# Sequence Changes in a Minibinder against a *Streptomyces* Serine/Threonine-Protein Kinase

The target was a serine/threonine-protein kinase from *Streptomyces*; the sequence used may be one domain of it. The binder was a minibinder of 85 residues. No laboratory measurements entered this work: structures and binding outcomes alike are computational predictions.

Target sequence: MDELGPDDAREIAGYRLRARLGEGGMGVVYLSHTRGGQPVALKVVRREYAQDQEFRRRFTQEVDAARRVHGAYTAPVLDSFTDGPEPWLAVSYVPGPSLSSAVTRHGALPVPTVLQLLGGIAEALQTIHAAGVIHRDLKPSNVLLASDGPRVIDFGIARA

Starting design: MIKFKVKESDGEAIIEIEGDPDDDAKVAKGLRKLAKNLSEIKDADDAILSIARDDDDEDKYIFSVVLHAKSMKKMLKASEEKEEK

This is the structural model for those sequences.
Amino acid sequence: MDELGPDDAREIAGYRLRARLGEGGMGVVYLSHTRGGQPVALKVVRREYAQDQEFRRRFTQEVDAARRVHGAYTAPVLDSFTDGPEPWLAVSYVPGPSLSSAVTRHGALPVPTVLQLLGGIAEALQTIHAAGVIHRDLKPSNVLLASDGPRVIDFGIARA
Amino acid sequence: MIKFKVKESDGEAIIEIEGDPDDDAKVAKGLRKLAKNLSEIKDADDAILSIARDDDDEDKYIFSVVLHAKSMKKMLKASEEKEEK
Repeated sequence: MDELGPDDAREIAGYRLRARLGEGGMGVVYLSHTRGGQPVALKVVRREYAQDQEFRRRFTQEVDAARRVHGAYTAPVLDSFTDGPEPWLAVSYVPGPSLSSAVTRHGALPVPTVLQLLGGIAEALQTIHAAGVIHRDLKPSNVLLASDGPRVIDFGIARA
Repeated sequence: MIKFKVKESDGEAIIEIEGDPDDDAKVAKGLRKLAKNLSEIKDADDAILSIARDDDDEDKYIFSVVLHAKSMKKMLKASEEKEEK
């Protein structure tokens, strides 16, 4: 979790930006909160990619797919805006490391933890499938380890 | 198609489930079977869980659990019995 840089907005659509959670080639993920104080991960598309029609189409598809998924082992969509100059998606913030980070740091995990992860990932996949979504990018960085179980994130990519 | 594979390498057992994203219900069933098999190994304290794409088919995922060598012999025996039955 990093401090905001000089090029970061302080607020987007009423979401006050608190920190950077991550950065990719297509956009930046910020920590923010709803009006009621619920923490969110706000994924914001960079302006240079927001003008690319093909990229906007893919992002809109991701948002639409993500909105269909509701379950205990996923991070549901709370809010989104795909039609503006800077499209964004707000999902529930999951405090905890990714499976990728945990494996890099610790290697092996206790068997009870692995059992919990296997069960939770299985349930998440069933929830995603029941919503008509295919998670085409399931990887360790897309599995977060919350205190009460795993959370599968970034499941919004649907295959045409 | 779910493939349950057990491999022996350098004193470690590697248990793999091959999953197709278009078949999530079968992947979920395979993951539960893997968890059940792992829970029956009493000498295993730690395991490495990994998820990777299939080298030959980028649309498929491989879930792997890697165990210590002493646990490997029990896991191999359990896996062979279920395949033969």

In the model, the binder's first helix lay against helical parts of the target. Its Val27, Leu31, Leu34, Ala35 and Leu38 met a largely greasy surface that included the target's Val111, Val114, Leu115, Leu118, Ile121, Ala122 and Leu125. Arg32, on the same helix, hydrogen-bonded to the target's Gln126. In the following loop, the backbones of Asp45 and Ala47 bonded to those of the target's Val111 and Leu109. Strand 2 placed Ile48 by Gly107 and Ala108, and Leu49 among Leu99, Leu117 and Leu118. Strand 3 brought Tyr61 and Phe63 to the target loop around Leu138.

Each variant below was built on the current lead, meaning the best design up to that point.

## 1. Variant A35F/Y61M

Ala35, on helix 1, touched the target's Leu118. Tyr61, on strand 3, rested against Leu138, and its side chain hydrogen-bonded to the backbone of His135 and Leu138. The substitutions were A35F and Y61M.

The binder bearing A35F/Y61M was predicted to engage the target less tightly than the current lead, so the starting design was retained. Phe35 reached Leu115 and Gly119 as well as Leu118, but Met61 kept only the Leu138 contact. Methionine lacks tyrosine's hydroxyl, and the lost hydrogen bonds may have contributed, although the two changes were not separated.

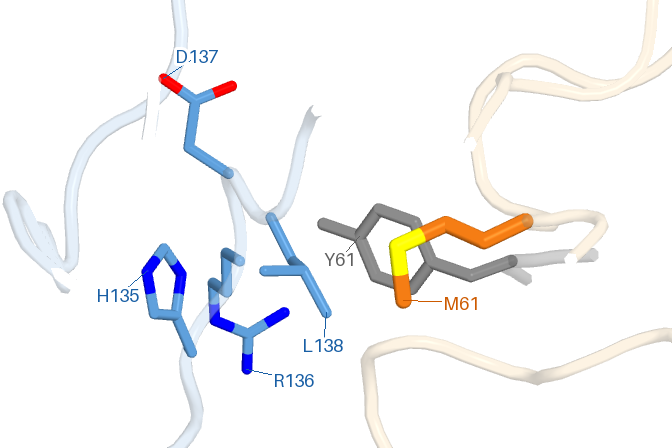
Close-up of Y61M, with the old side chain in gray, the new one in orange and the target's His135, Arg136, Asp137 and Leu138 in blue. Only one of the repeated predictions is pictured each time, with dashes for its possible hydrogen bonds; the text follows the consensus of the predictions, so the two can differ.

## 2. Variant R32L/A47T

Arg32, on helix 1, lay against the target's Ala122 and hydrogen-bonded to Gln126. Ala47, in the loop before strand 2, made a backbone-to-backbone bond with Leu109. The substitutions were R32L and A47T.

Provided R32L/A47T was present, the binder's predicted hold on the target loosened greatly, and the lead was unchanged. The complex could not be modelled with confidence, so no new contacts can be read. Leucine cannot replace arginine's charge or hydrogen bonding, which may be part of the reason.

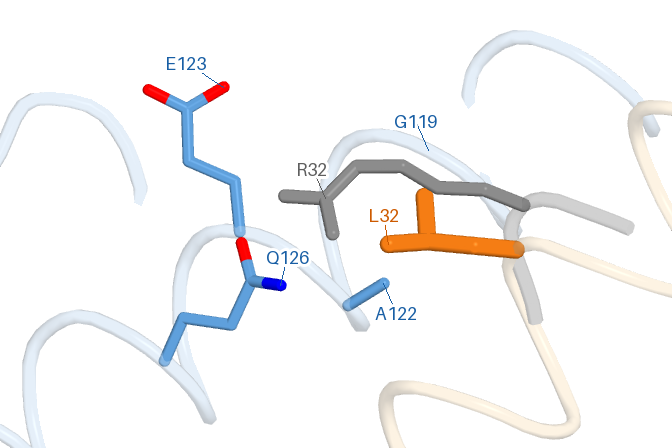
Close-up of R32L with the target's Gly119, Ala122, Glu123 and Gln126.

## 3. Variant D22N/L31F/A44P

Two of these positions were loop residues at the edge of the interface: Asp22 grazed the target's Ile134, and Ala44 grazed Val111. Leu31, on helix 1, sat against Ile121 and Ala122. The substitutions were D22N, L31F and A44P.

It would seem that D22N/L31F/A44P left predicted affinity for the target far lower, and the starting design stayed in place. The model gave no reliable placement for the complex. Phenylalanine is bulkier than leucine and proline restricts the backbone, but nothing here shows which change mattered.

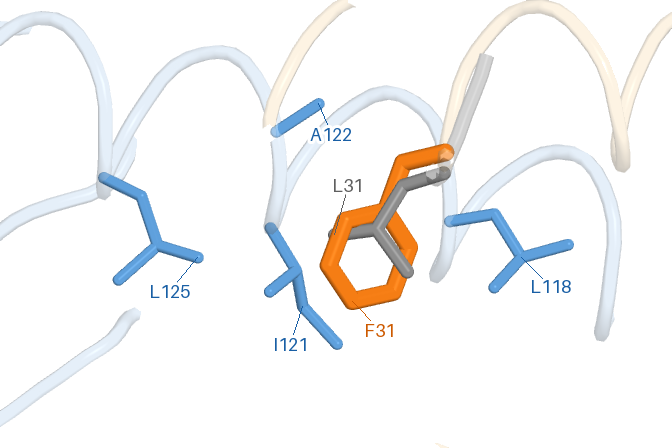
Close-up of L31F with the target's Leu118, Ile121, Ala122 and Leu125.

## 4. Variant S39N/A47S/I51A

Ser39, near the end of helix 1, touched the target's Leu115. Ala47 supplied the backbone bond to Leu109, and Ile51, on strand 2, covered Leu138 and Pro140. The substitutions were S39N, A47S and I51A.

The binder bearing S39N/A47S/I51A was predicted to engage the target far less tightly than the current lead, which was kept. Again the predicted complex was too uncertain to yield contacts. Alanine offers much less greasy surface than isoleucine, a plausible but unisolated contribution.

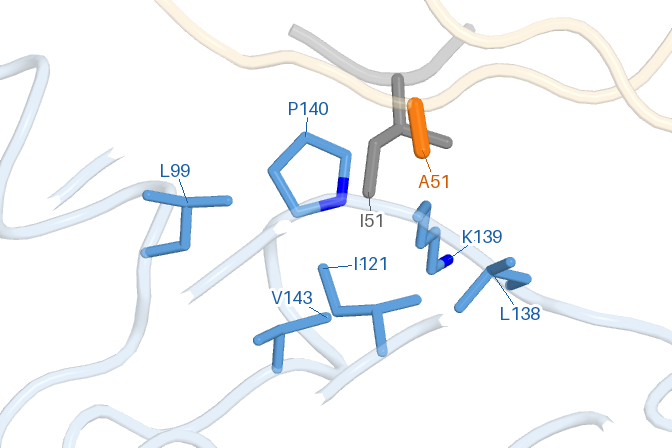
Close-up of I51A with the target's Leu99, Ile121, Leu138, Lys139, Pro140 and Val143.

## 5. Variant L49M/F63L

Leu49, on strand 2, was surrounded by the target's Leu99, Leu117 and Leu118. Phe63, on strand 3, lay on Leu138. The substitutions were L49M and F63L.

Provided L49M/F63L was present, the binder's hold on the target was expected to loosen greatly, so the lead did not change. No trustworthy arrangement of the two chains emerged. Both replacements were still hydrophobic, so loss of greasy character does not explain the result; the shape of the side chains may matter here.

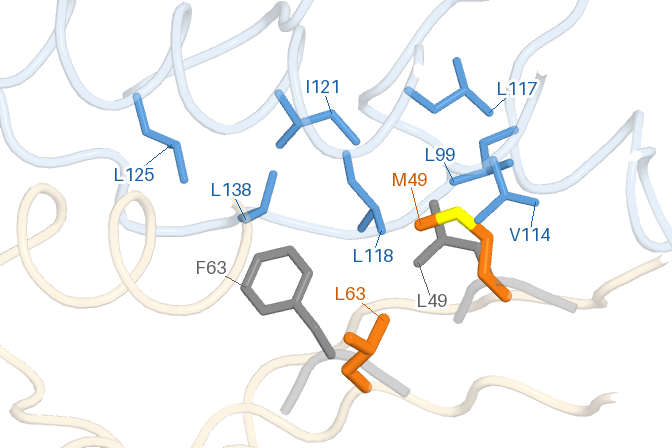
Close-up of L49M and F63L with the target's Leu99, Val114, Leu117, Leu118, Ile121, Leu125 and Leu138.

## 6. Variant D22A/V27L/I48L

Asp22 only grazed the target's Ile134. Val27, on helix 1, met Leu125, and Ile48, at the start of strand 2, covered Gly107 and Ala108. The substitutions were D22A, V27L and I48L.

It would seem that D22A/V27L/I48L left affinity for the target higher, as predicted, and all three substitutions were carried forward in a new lead. Leu48 added contact with Val103, while Leu27 kept its place on Leu125 and Ala22 still grazed Ile134. Elsewhere, Phe63 gained Ile121. The extra hydrophobic contact probably helped, though credit cannot be divided among the three.

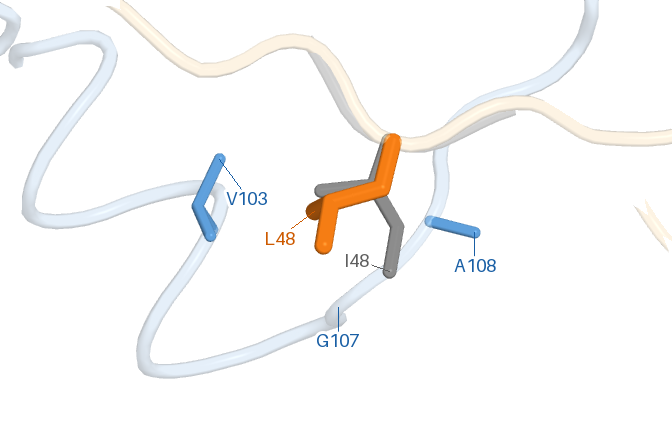
Close-up of I48L with the target's Val103, Gly107 and Ala108.

## 7. Variant L27Q/A44S

Leu27 of the current lead lay on the target's Leu125, and Ala44 sat at the margin near Val111. The substitutions were L27Q and A44S.

The binder bearing L27Q/A44S was predicted to engage the target far less tightly than the current lead, which was therefore retained. Gln27 still touched Leu125 and Ser44 still grazed Val111, while Leu48 lost Gly107. Placing a polar amide against a leucine is a likely cost, but the contacts alone do not account for so large a drop.

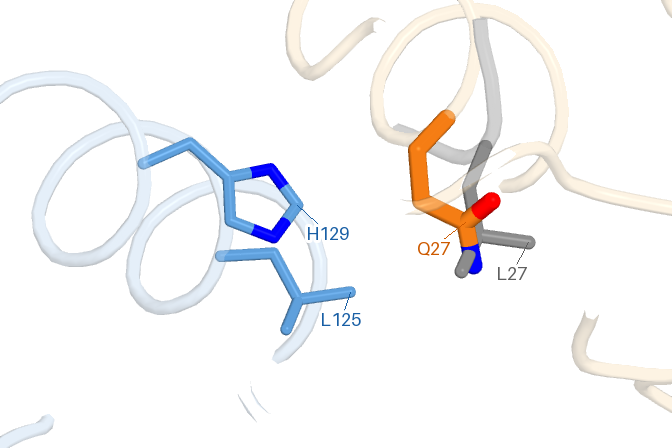
Close-up of L27Q with the target's Leu125 and His129.

## 8. Variant R32K/L49V

Arg32 touched the target's Ala122 and hydrogen-bonded to Gln126; Leu49 filled the space among Leu99, Leu117 and Leu118. The substitutions were R32K and L49V.

Provided R32K/L49V was present, the binder's predicted hold on the target loosened, and the lead stood. Lys32 kept Ala122 and formed a salt bridge with Glu123. Val49 met Val114 and Leu117 but no longer Leu99 or Leu118. Valine's smaller side chain may have filled this greasy site less completely; Tyr61 also lost contacts with His135 and Arg136.

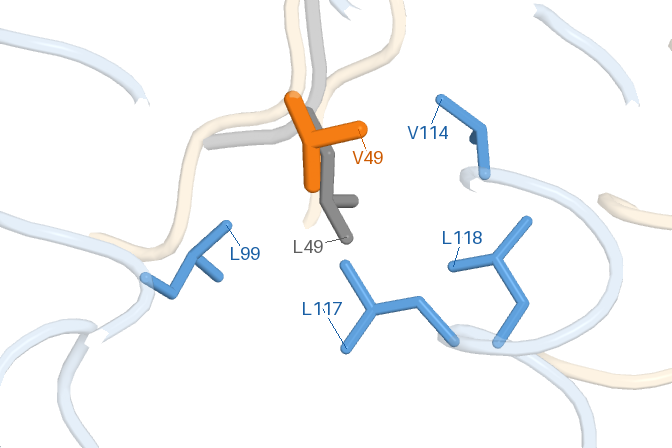
Close-up of L49V with the target's Leu99, Val114, Leu117 and Leu118.

## 9. Variant D24N/L31F/L48I

Asp24, at the start of helix 1, hydrogen-bonded to the target's His129. Leu31 sat on Ile121 and Ala122, and Leu48 on Val103, Gly107 and Ala108. The substitutions were D24N, L31F and L48I.

It would seem that D24N/L31F/L48I left predicted affinity for the target lower, so none was carried forward. Asn24 gained contacts with Leu125, Ile134 and His135, including a hydrogen bond to the backbone of His135. Phe31 spread over Leu118, Ile121, Leu125 and Leu138. Ile48, however, kept only Ala108, and Tyr61 lost some of its hydrogen bonds. Those losses may have outweighed the gains.

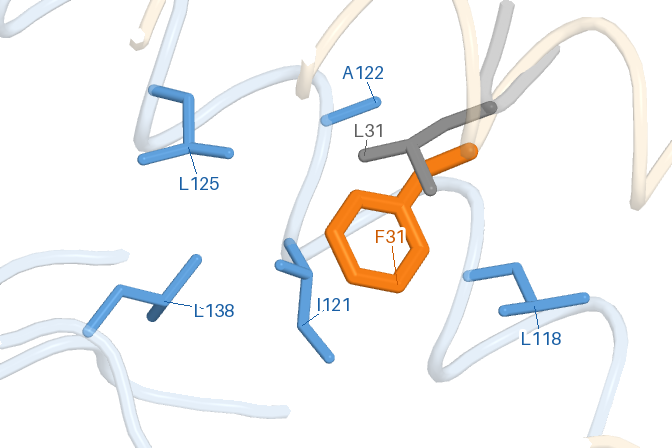
Close-up of L31F with the target's Leu118, Ile121, Ala122, Leu125 and Leu138.

## 10. Variant A35K/Y61W

Ala35 rested on the target's Leu118. In the current lead, Tyr61 hydrogen-bonded through its side chain to the backbone of His135, Arg136, Asp137 and Leu138. The substitutions were A35K and Y61W.

The binder bearing A35K/Y61W was predicted to engage the target less tightly than the current lead, which remained in place. Lys35 touched Leu115 and Leu118, and Trp61 covered all four loop residues, but without the hydrogen bonds. Aromatic bulk alone apparently did not replace tyrosine's hydroxyl, although a charged lysine beside leucines may also have cost something.

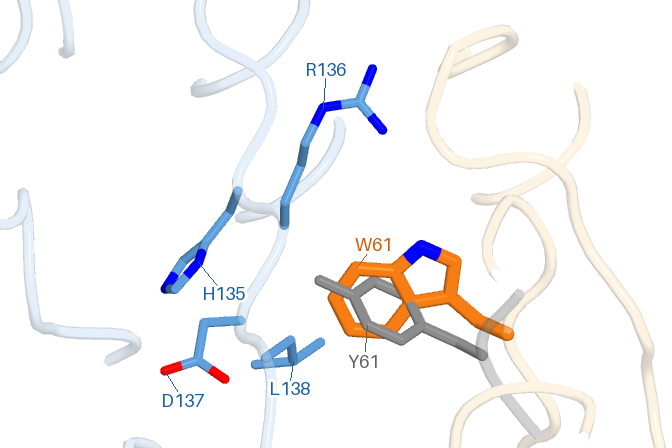
Close-up of Y61W with the target's His135, Arg136, Asp137 and Leu138.

## 11. Variant A47L/L48F/Y61H

Ala47 held its backbone bond to the target's Leu109, Leu48 covered Val103, Gly107 and Ala108, and Tyr61 bonded to the backbone of the 135–138 loop. The substitutions were A47L, L48F and Y61H.

Provided A47L/L48F/Y61H was present, the binder's hold on the target was expected to loosen greatly, and the lead was left as it was. The modelled complex was not dependable enough to describe. Two side chains had grown and tyrosine's hydroxyl had gone, any of which could have contributed.

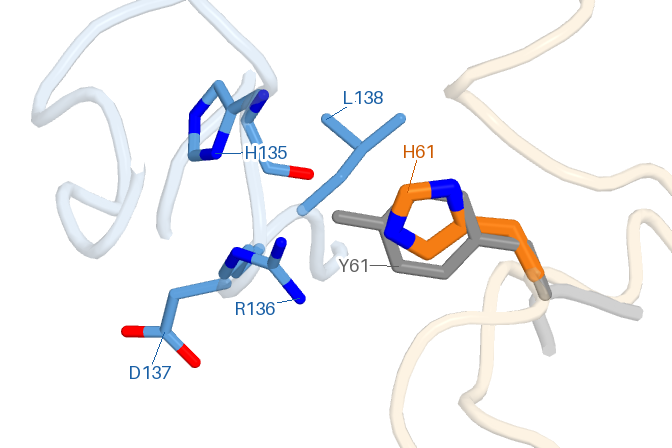
Close-up of Y61H with the target's His135, Arg136, Asp137 and Leu138.

## 12. Variant A22N/D24N/D46R

Ala22 grazed the target's Ile134, Asp24 hydrogen-bonded to His129, and Asp46, in the loop before strand 2, touched Leu109. The substitutions were A22N, D24N and D46R.

It would seem that A22N/D24N/D46R left affinity for the target higher, as predicted, and all three entered the new lead. Asn22 hydrogen-bonded to Arg136. Asn24 met Leu125, Ile134 and His135, with a hydrogen bond to the backbone of His135. Arg46 bonded to the backbone of Ala108 and lay along Ala108, Leu109 and Pro110. These polar contacts may explain the gain, despite some lost by Arg32 and Tyr61; their separate shares are unknown.

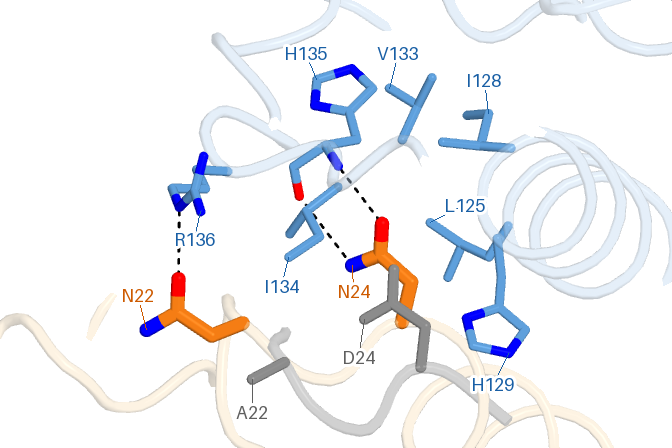
Close-up of D24N and A22N with the target's Leu125, Ile128, His129, Val133, Ile134, His135 and Arg136.

## 13. Variant A25L/I41L/E58P

Ala25, on helix 1, touched the target's His129. Ile41 and Glu58, both in loops, had no lasting contact with the target. The substitutions were A25L, I41L and E58P.

The binder bearing A25L/I41L/E58P was predicted to engage the target less tightly than the current lead, so the lead was kept. Leu25 still met His129, Arg32 regained its hydrogen bond to Gln126, and Ala28 lost contact with that same residue. These small shifts do not explain the decline.

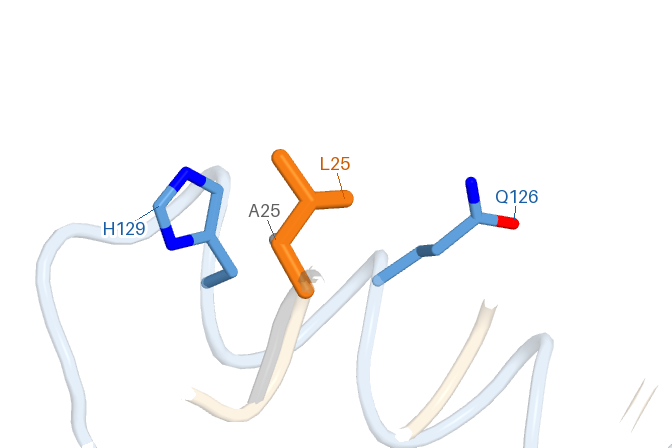
Close-up of A25L with the target's Gln126 and His129.

## 14. Variant N22T/A47I

Asn22 hydrogen-bonded to the target's Arg136, and Ala47 made its backbone bond to Leu109. The substitutions were N22T and A47I.

Provided N22T/A47I was present, the binder's predicted hold on the target loosened greatly, and the lead persisted. Thr22 only grazed Ile134 and Arg136. Ile47 kept the backbone bond and reached Val111 and Val114, but the binder's Leu38 lost Val111, Val114 and Leu115. The larger side chain at 47 may have taken space that Leu38 had used.

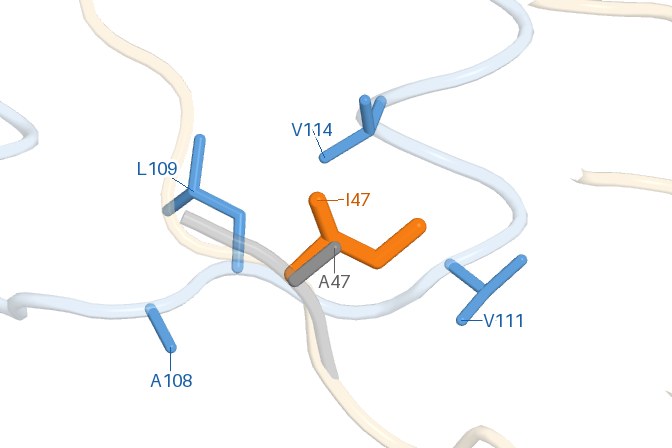
Close-up of A47I with the target's Ala108, Leu109, Val111 and Val114.

## 15. Variant P21V/A35G

Pro21, in the loop before helix 1, skimmed the target's Ile134, His135 and Arg136. Ala35 lay on Leu118. The substitutions were P21V and A35G.

It would seem that P21V/A35G left predicted affinity for the target higher, and both substitutions were adopted in a new lead. Val21 settled against Arg136, whereas Gly35 made only marginal contact with Leu115 and Leu118. The firmer contact at 21 may have helped; the contacts do not show what glycine contributed.

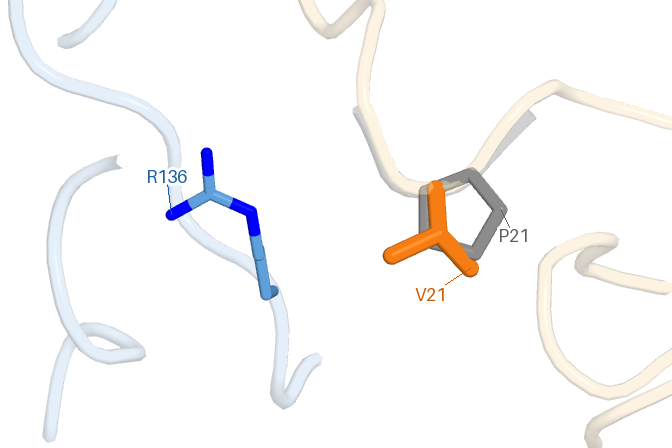
Close-up of P21V with the target's Arg136.

## 16. Variant M1H/A25L/A44P

Met1 had no lasting contact with the target, Ala25 touched His129, and Ala44 grazed Val111. The substitutions were M1H, A25L and A44P.

The binder bearing M1H/A25L/A44P was predicted to engage the target far less tightly than the current lead, which was retained. The whole binder shifted in the model. Leu25 left His129 for the fringes of Glu123 and Gln126, Pro44 met Pro112, and Asn22 lost its hydrogen bond to Arg136. Leucine's added bulk or proline's rigidity could underlie the shift, but the variant does not separate them.

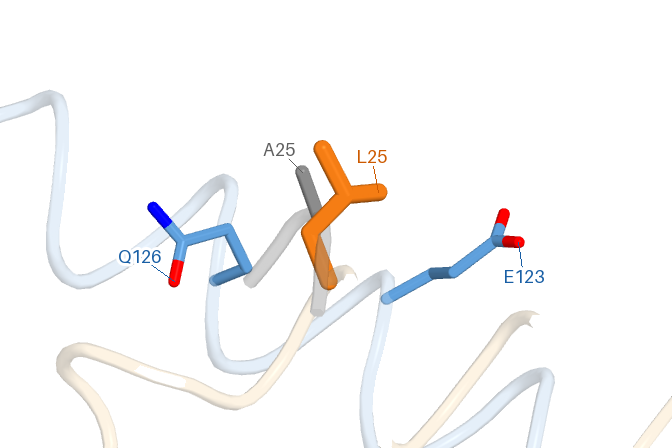
Close-up of A25L, with the old binder laid onto the new pose, and the target's Glu123 and Gln126.

## 17. Variant L31V/D45E/L49S

Leu31 lay on the target's Ile121 and Ala122, Asp45 made a backbone-to-backbone bond with Val111, and Leu49 sat among Leu99, Leu117 and Leu118. The substitutions were L31V, D45E and L49S.

Provided L31V/D45E/L49S was present, the binder's hold on the target was expected to loosen greatly, so the lead again stood. Val31 lost Ile121 but gained Leu118, and Glu45 kept the backbone bond. Ser49 made only weak contact with its surroundings. A small, polar serine suits this greasy site poorly, a likely though unisolated part of the loss.

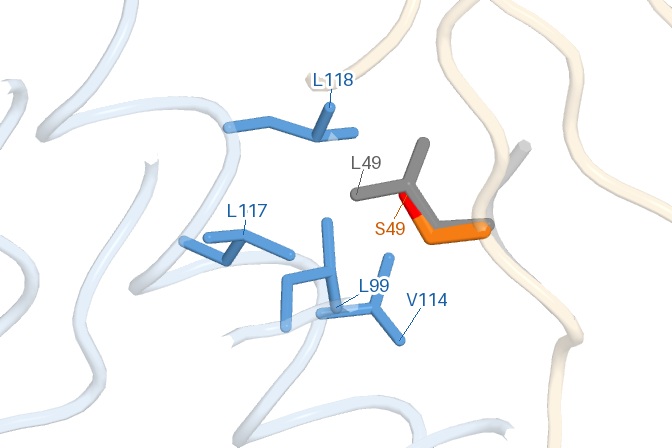
Close-up of L49S with the target's Leu99, Val114, Leu117 and Leu118.

## The final design

The overall best was the lead established by variant 15. It differed from the starting design by P21V, D22N, D24N, V27L, A35G, D46R and I48L, and its predicted affinity was far higher.

Final design: MIKFKVKESDGEAIIEIEGDVNDNAKLAKGLRKLGKNLSEIKDADRALLSIARDDDDEDKYIFSVVLHAKSMKKMLKASEEKEEK

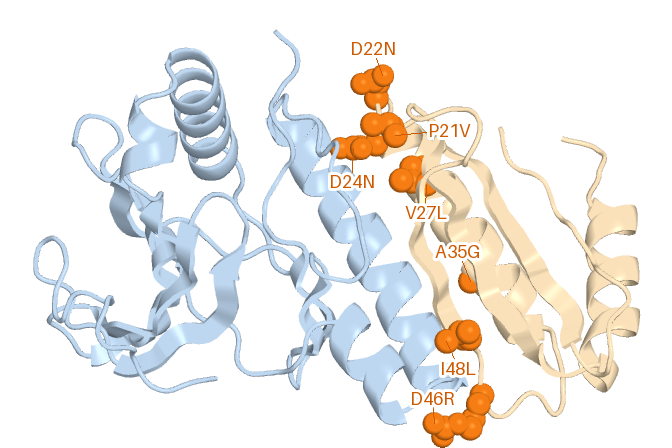
The whole final complex, with the target in pale blue, the binder in pale orange and the side chains that differ from the start as orange spheres.

## What this target wants from a binder

The predictions favored a greasy helix face set against the target's helices, with polar contacts at its edges. Leucine was the preferred choice at binder positions 27, 31, 48 and 49. Position 49 seemed especially demanding: methionine, valine and serine all accompanied losses beside the target's Leu99, Leu117 and Leu118. Ile51 and Phe63 are also best kept, though each was tested only once and in company.

At position 61, tyrosine was favored over methionine, tryptophan and histidine, consistent with a need for both an aromatic ring and a hydroxyl facing the backbone of target residues 135–138. Asn22, Asn24 and Arg46 supplied polar contacts in the final model. Asparagine at 22 and at 24 had each also appeared in a weaker variant, so its benefit may depend on its partners. Arg32 was favored over leucine and lysine.

Small residues suited the tighter places. Ala47 outlasted threonine, serine, leucine and isoleucine; Ala25 outlasted leucine twice; and position 35 accepted glycine but not phenylalanine or lysine in the combinations tried. Proline at 44 is best avoided, having accompanied two large predicted losses. Because every variant combined changes, these preferences are guides for further design rather than isolated effects.